# Exploring a nanobody interface with a redoxin domain

The target was a redoxin domain-containing protein from Chitinophagaceae.

Target sequence: MKWLMVLLICGIGNSLWAQTPKQDPPYKKNPVLPELEIMQPDNSLLTRNQLKKQATLIMYFSPDCDHCIQQMDEMSKRMNDLKKLQVVMVTYQPMEQLVDFVKKYKLADHSNFKTGRDIKFQLPGFYQIKSLPYFALYDKDFKLITTFESNTKVDKILKAFRK

Starting nanobody (numbered sequentially along the chain): EVQLVESGGGVVQPGGSLRLSCVASRIISSLSLVAWYRQTPGNQRDWLATIAYDGNTAYADSVKGRFTVSRDNAKNTVYLQMNSLRPEDTALYYCRDLTTGYWGQGTLVTVSS

All structures and outcomes here were computed, and none was measured in an experiment.

## 1. L98M

The first candidate, L98M in CDR3, ranked far lower than the starting design. Leucine had rested against target I129 and K130 while its backbone hydrogen-bonded to that of target L132. With methionine, no reliable pose emerged. A longer, more flexible side chain may be hard to fit beside that backbone pairing.

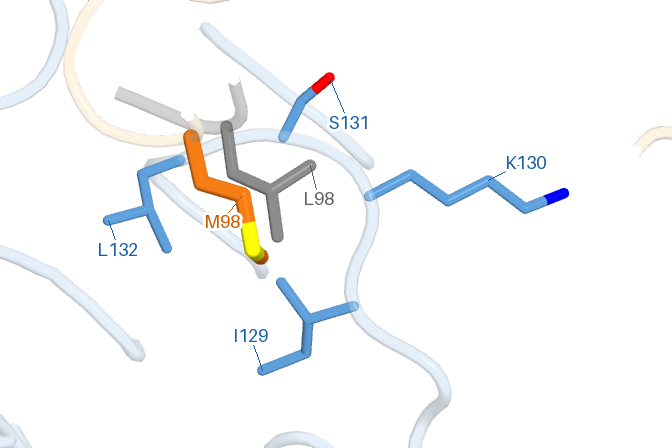
L98M near target I129, K130, S131 and L132, with the old side chain in gray, the new one in orange and target residues in blue. These views use one predicted model apiece and draw its polar contacts as dashes; only those that persist from model to model count as bonds in the text.

## 2. S32D

S32D, in CDR1, ranked higher and became the running best. Serine had touched and hydrogen-bonded to target Y92. Aspartate did the same and added a hydrogen bond to target Q93, while binder T99 picked up contact with target C65. These gains apparently outweighed placing a negative charge near target D64.

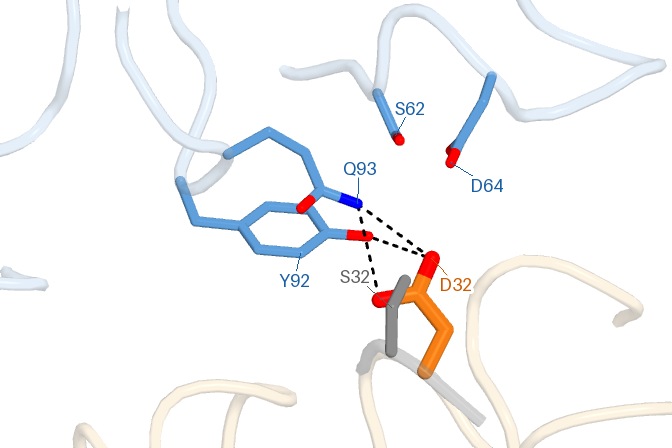
S32D beside target S62, D64, Y92 and Q93.

## 3. T99A

The CDR3 substitution T99A left the ranking about level with the running best and was not kept. The pose shifted, but alanine touched target C65 as threonine had, suggesting that this contact does not need the hydroxyl.

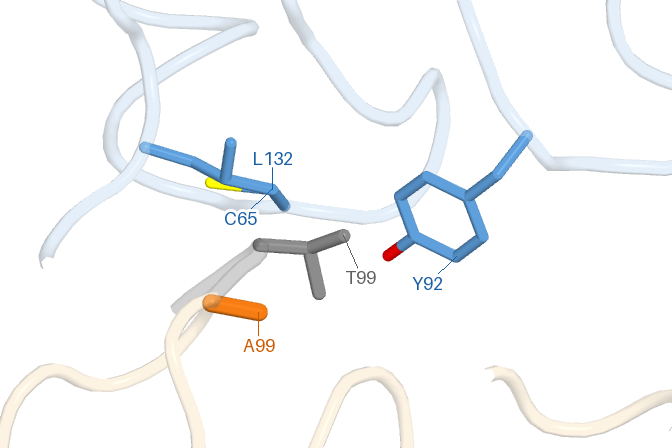
T99A with target C65, Y92 and L132.

## 4. T50Y

With T50Y in CDR2, the candidate ranked far lower. Threonine had fitted against target F121 and P124, whereas the tyrosine variant could not be placed with confidence. There was probably too little room for another ring against this hydrophobic patch.

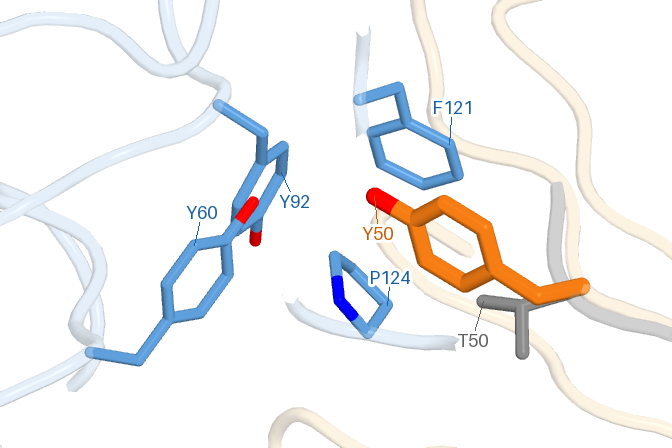
T50Y overlaid on the earlier pose, with target Y60, Y92, F121 and P124.

## 5. A52F

A52F, also in CDR2, ranked far below the running best. Alanine's methyl group had touched target F121, and phenylalanine gave no dependable pose. Aromatic rings often pair well, but only when there is space, which this close contact may not have offered.

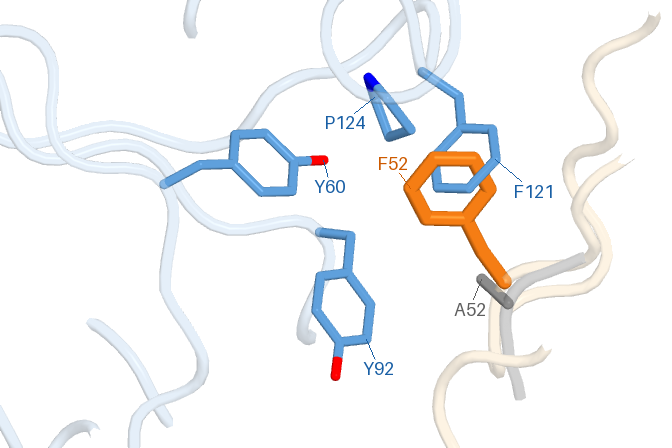
A52F superimposed on the earlier pose, near target Y60, Y92, F121 and P124.

## 6. L98R

Putting arginine into CDR3 with L98R produced a far lower rank. Leucine's contacts with target I129, K130 and L132 gave way to an uncertain pose. Like methionine, arginine is long and flexible, which may be their shared problem. It would also bring a positive charge near target K130.

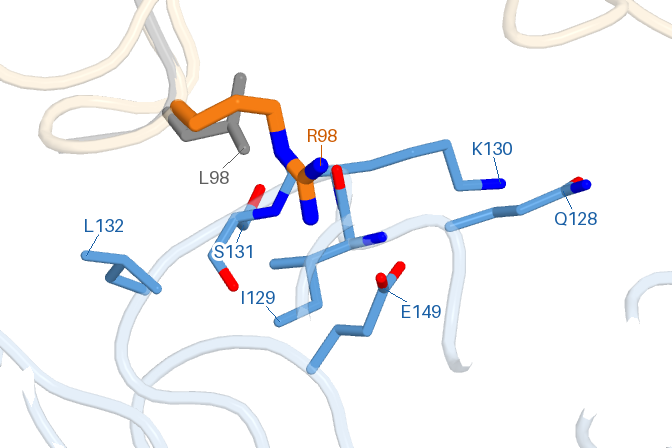
L98R placed on the earlier pose, with target Q128 through L132 and E149.

## 7. A58Q

The candidate carrying A58Q in CDR2 ranked far lower. Alanine had sat against target F121, and with glutamine the complex had no convincing arrangement. Glutamine's reach may have been too long for this spot.

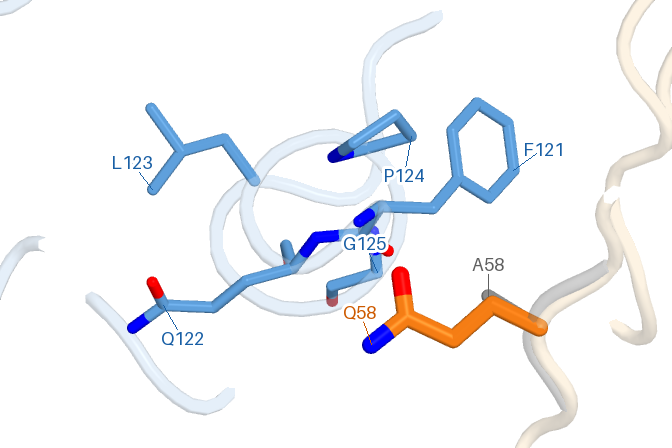
A58Q overlaid on the earlier pose, beside target F121 through G125.

## 8. A52L

A52L also ranked far below the running best. Leucine is nonpolar, like the alanine that touched target F121, yet it yielded no trustworthy pose. Together with the phenylalanine result, this pointed to a size limit at binder position 52.

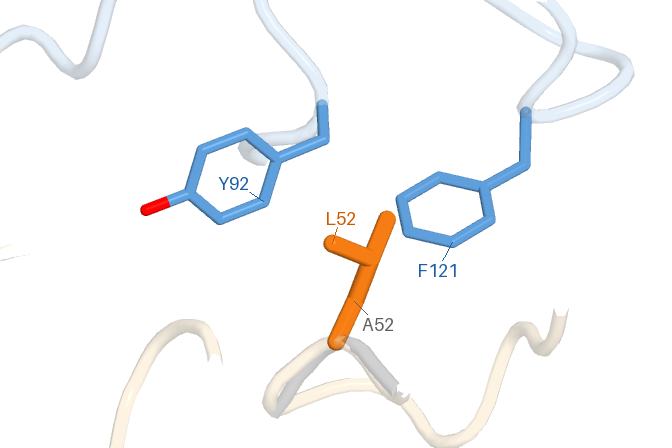
A52L superimposed on the earlier pose, with target Y92 and F121.

## 9. D32T and I51F

Combining D32T in CDR1 with I51F in CDR2 gave a candidate that ranked far lower. Aspartate had hydrogen-bonded to target Y92 and Q93, while isoleucine only grazed target F121. The new pose was unreliable. Lost hydrogen bonds or added bulk could be responsible, but the two substitutions could not be separated.

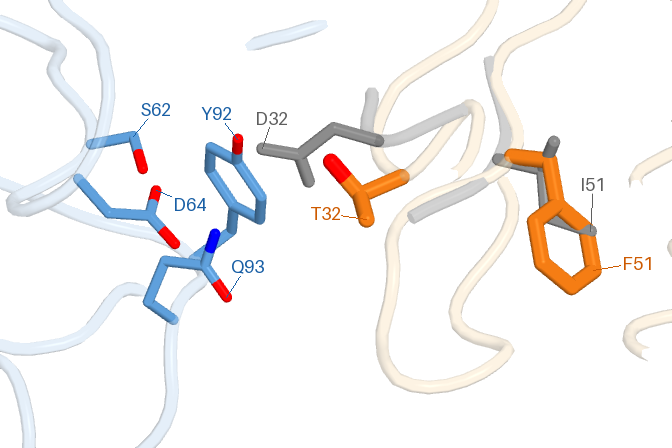
D32T and I51F on the earlier pose, with target S62, D64, Y92 and Q93.

## 10. G101A

G101A, in CDR3, ranked lower. Glycine had just brushed target S131. Alanine made no consistent target contact, and binder L33 lost its contact with target L132. Glycine permits backbone shapes that alanine disfavors, so the substitution may have disturbed the loop.

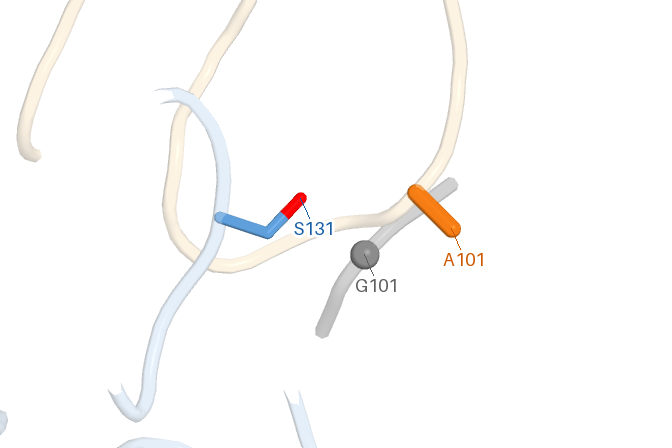
G101A near target S131.

## 11. R96N

The CDR3 substitution R96N ranked higher and took over as the running best. Asparagine preserved arginine's contact with target K130 and the hydrogen bond to its backbone, but gave up a hydrogen bond to target S131.

The pose shifted. In the binder's framework, Y37 gained a hydrogen bond to the backbone of target Q128, and W103 settled against target K130. Meanwhile, binder L33 and T99 lost contact with target L132 and C65, respectively. A shorter, neutral side chain plausibly suited the positively charged K130 and let the framework approach it.

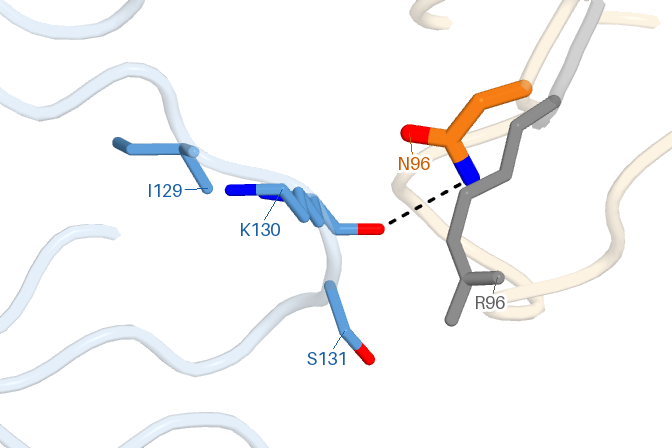
R96N alongside target I129, K130 and S131.

## 12. T57S and L98I

Together, T57S in CDR2 and L98I in CDR3 ranked higher, and both were carried forward in the new running best. Serine, like threonine, only skimmed target F121. Isoleucine retained leucine's backbone hydrogen bond to target L132 and its packing on I129 and K130, and extended that packing to S131 and L132. Binder T99 regained target C65, while binder Y37 lost a hydrogen bond to the backbone of target I129.

Isoleucine branches close to the backbone and may fit this stretch more neatly, although neither substitution was tested alone.

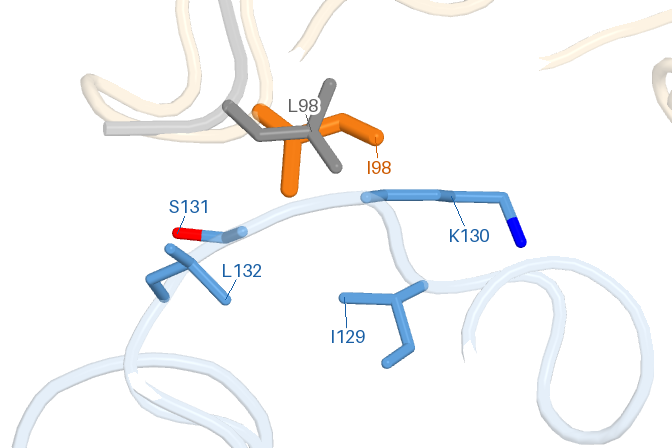
L98I against target I129, K130, S131 and L132.

## 13. D54F and N56I

The CDR2 pair D54F and N56I ranked about the same as the running best and was set aside. Phenylalanine traded aspartate's salt bridge with target R117 for contact with target P94. Isoleucine lay against target F121, as asparagine had, and binder P41 gained contact with target W17. The new nonpolar contacts may have offset the lost charge pair.

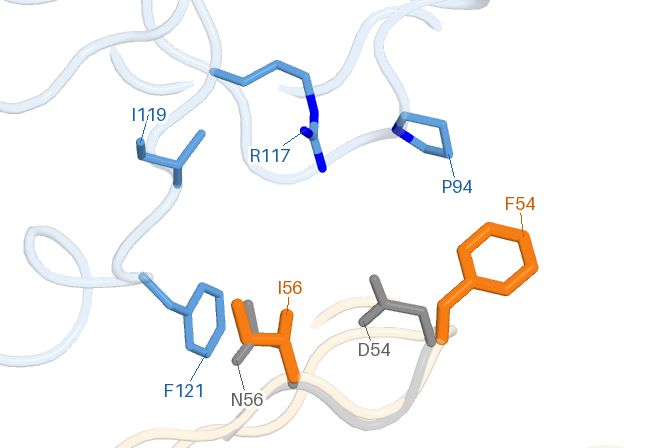
N56I and D54F with target P94, R117, I119 and F121.

## 14. L33G

Removing a CDR1 side chain through L33G lowered the rank. Leucine had packed against target Y92 and F121, whereas glycine offered only a backbone hydrogen bond to Y92. Binder A52 gained contact with that tyrosine, but binder I98 lost its packing on target S131 and L132. Position 33 seemed to need hydrophobic bulk between the target's aromatic rings.

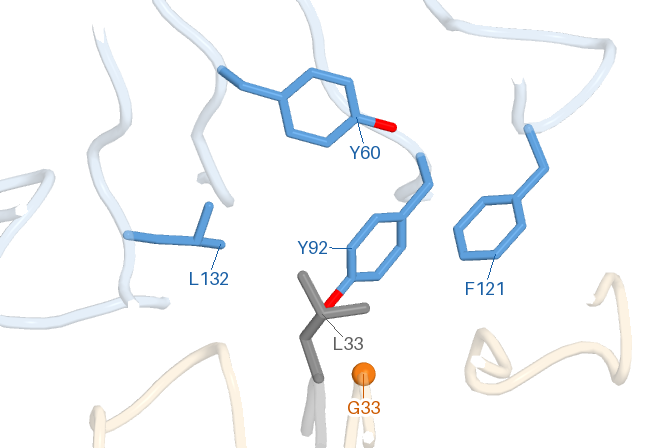
L33G among target Y60, Y92, F121 and L132.

## 15. A58N

A58N made little difference to the ranking, so alanine stayed. Packing against target F121 was replaced by a hydrogen bond to its backbone. Asparagine is one carbon shorter than glutamine, so the earlier result here probably reflected length more than polarity.

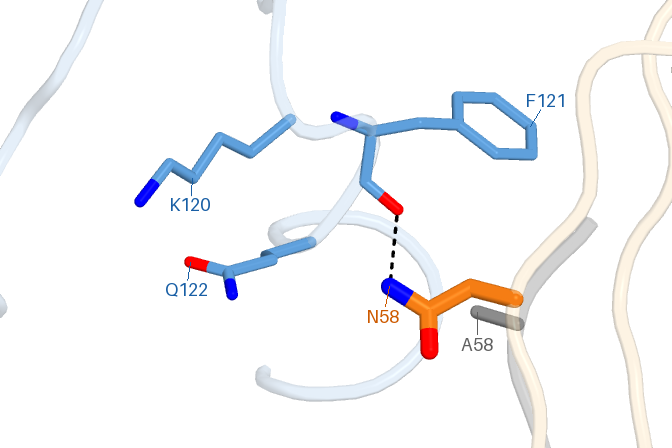
A58N next to target K120, F121 and Q122.

## 16. L33F

With L33F, the candidate ranked roughly level with the running best and was not adopted. Phenylalanine kept leucine's contacts with target Y92 and F121 and also reached target Y60, P124 and L132. Binder Y53 gained packing on target Y92, Q93 and P94, but the salt bridge from binder D54 to target R117 disappeared. The site evidently had room for a ring, though the broader contact brought no net gain.

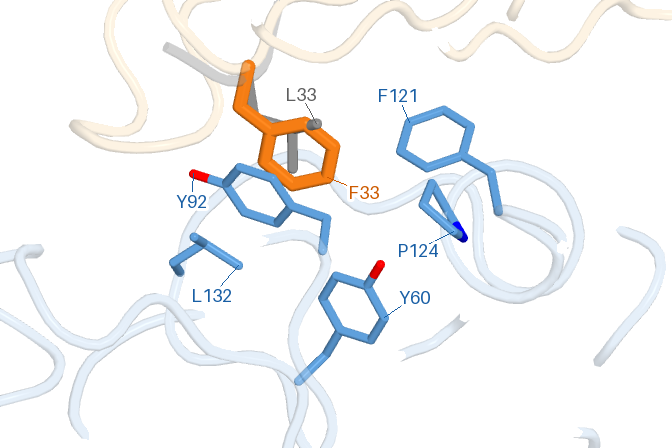
L33F surrounded by target Y60, Y92, F121, P124 and L132.

## 17. I98G

I98G ranked about the same, and isoleucine was retained. Glycine lost all the packing along target I129 through L132 but preserved the backbone hydrogen bond to L132. Binder L33 and A52 gained contact with target L132 and Y92, respectively, perhaps compensating. The backbone pairing may therefore matter more than the side chain, provided that side chain does not get in the way.

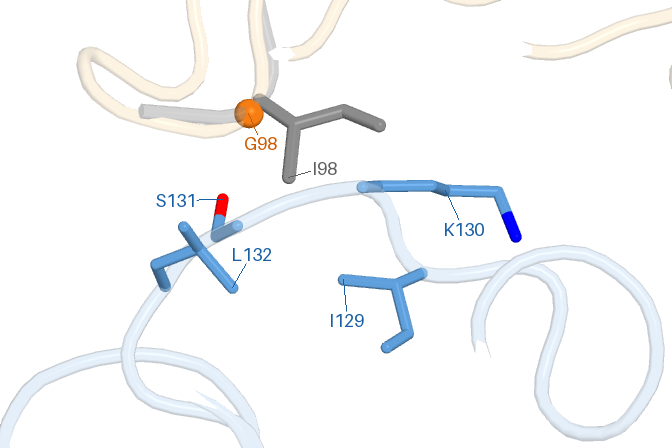
I98G beside target I129, K130, S131 and L132.

## 18. D97F

The ranking was essentially unchanged by D97F in CDR3, which was not kept. Aspartate had only grazed target K130, and phenylalanine made no lasting target contact. This side chain probably contributed little to the interface.

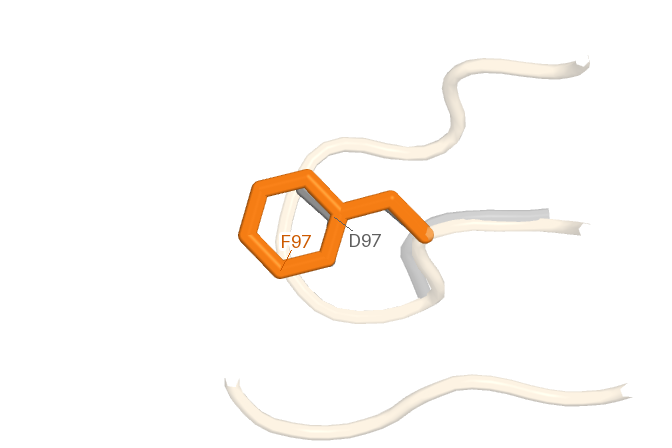
D97F, with no target residue close enough to be drawn.

## What this target wants from a binder

The best design overall was candidate 12, carrying S32D, T57S, R96N and L98I. It ranked far higher than the starting design, and its interface was predicted with confidence.

Final sequence: EVQLVESGGGVVQPGGSLRLSCVASRIISSLDLVAWYRQTPGNQRDWLATIAYDGNSAYADSVKGRFTVSRDNAKNTVYLQMNSLRPEDTALYYCNDITTGYWGQGTLVTVSS

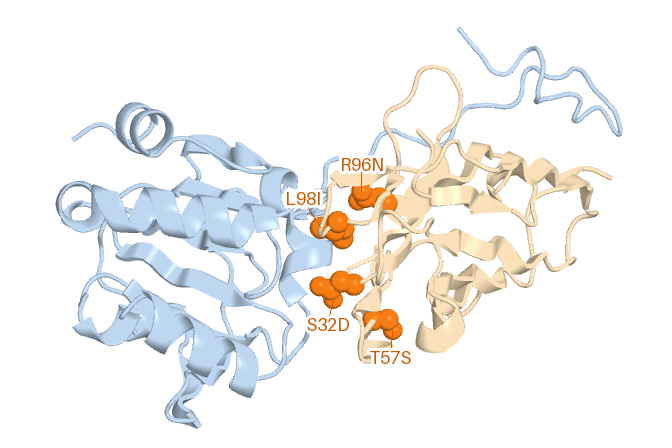
The final complex, with the target in pale blue, the binder in pale orange and side chains that differ from the start as orange spheres.

Around target Y92 and F121, the predictions favor a hydrophobic side chain at binder position 33, either leucine or phenylalanine, and an aspartate at 32 that hydrogen-bonds to target Y92 and Q93. The CDR2 residues facing F121 did best when compact: threonine at 50, alanine at 52, and alanine or asparagine at 58.

Along target Q128 through L132, the predictions favor hydrogen bonds to the backbone, made by binder Y37, a neutral asparagine at 96 and the main chain of 98. Isoleucine suited 98, and glycine was tolerated. The framework aromatics complete this surface, with binder Y37 and W103 against target K130 and binder W47 against target G125 and Q128.

Binder positions 54, 56, 97 and 99 accepted the substitutions tried with little effect. The predictions argue against bulky residues at 50 and 52, glutamine at 58, long flexible side chains at 98, removing the side chain at 33, and replacing the glycine at 101 with alanine.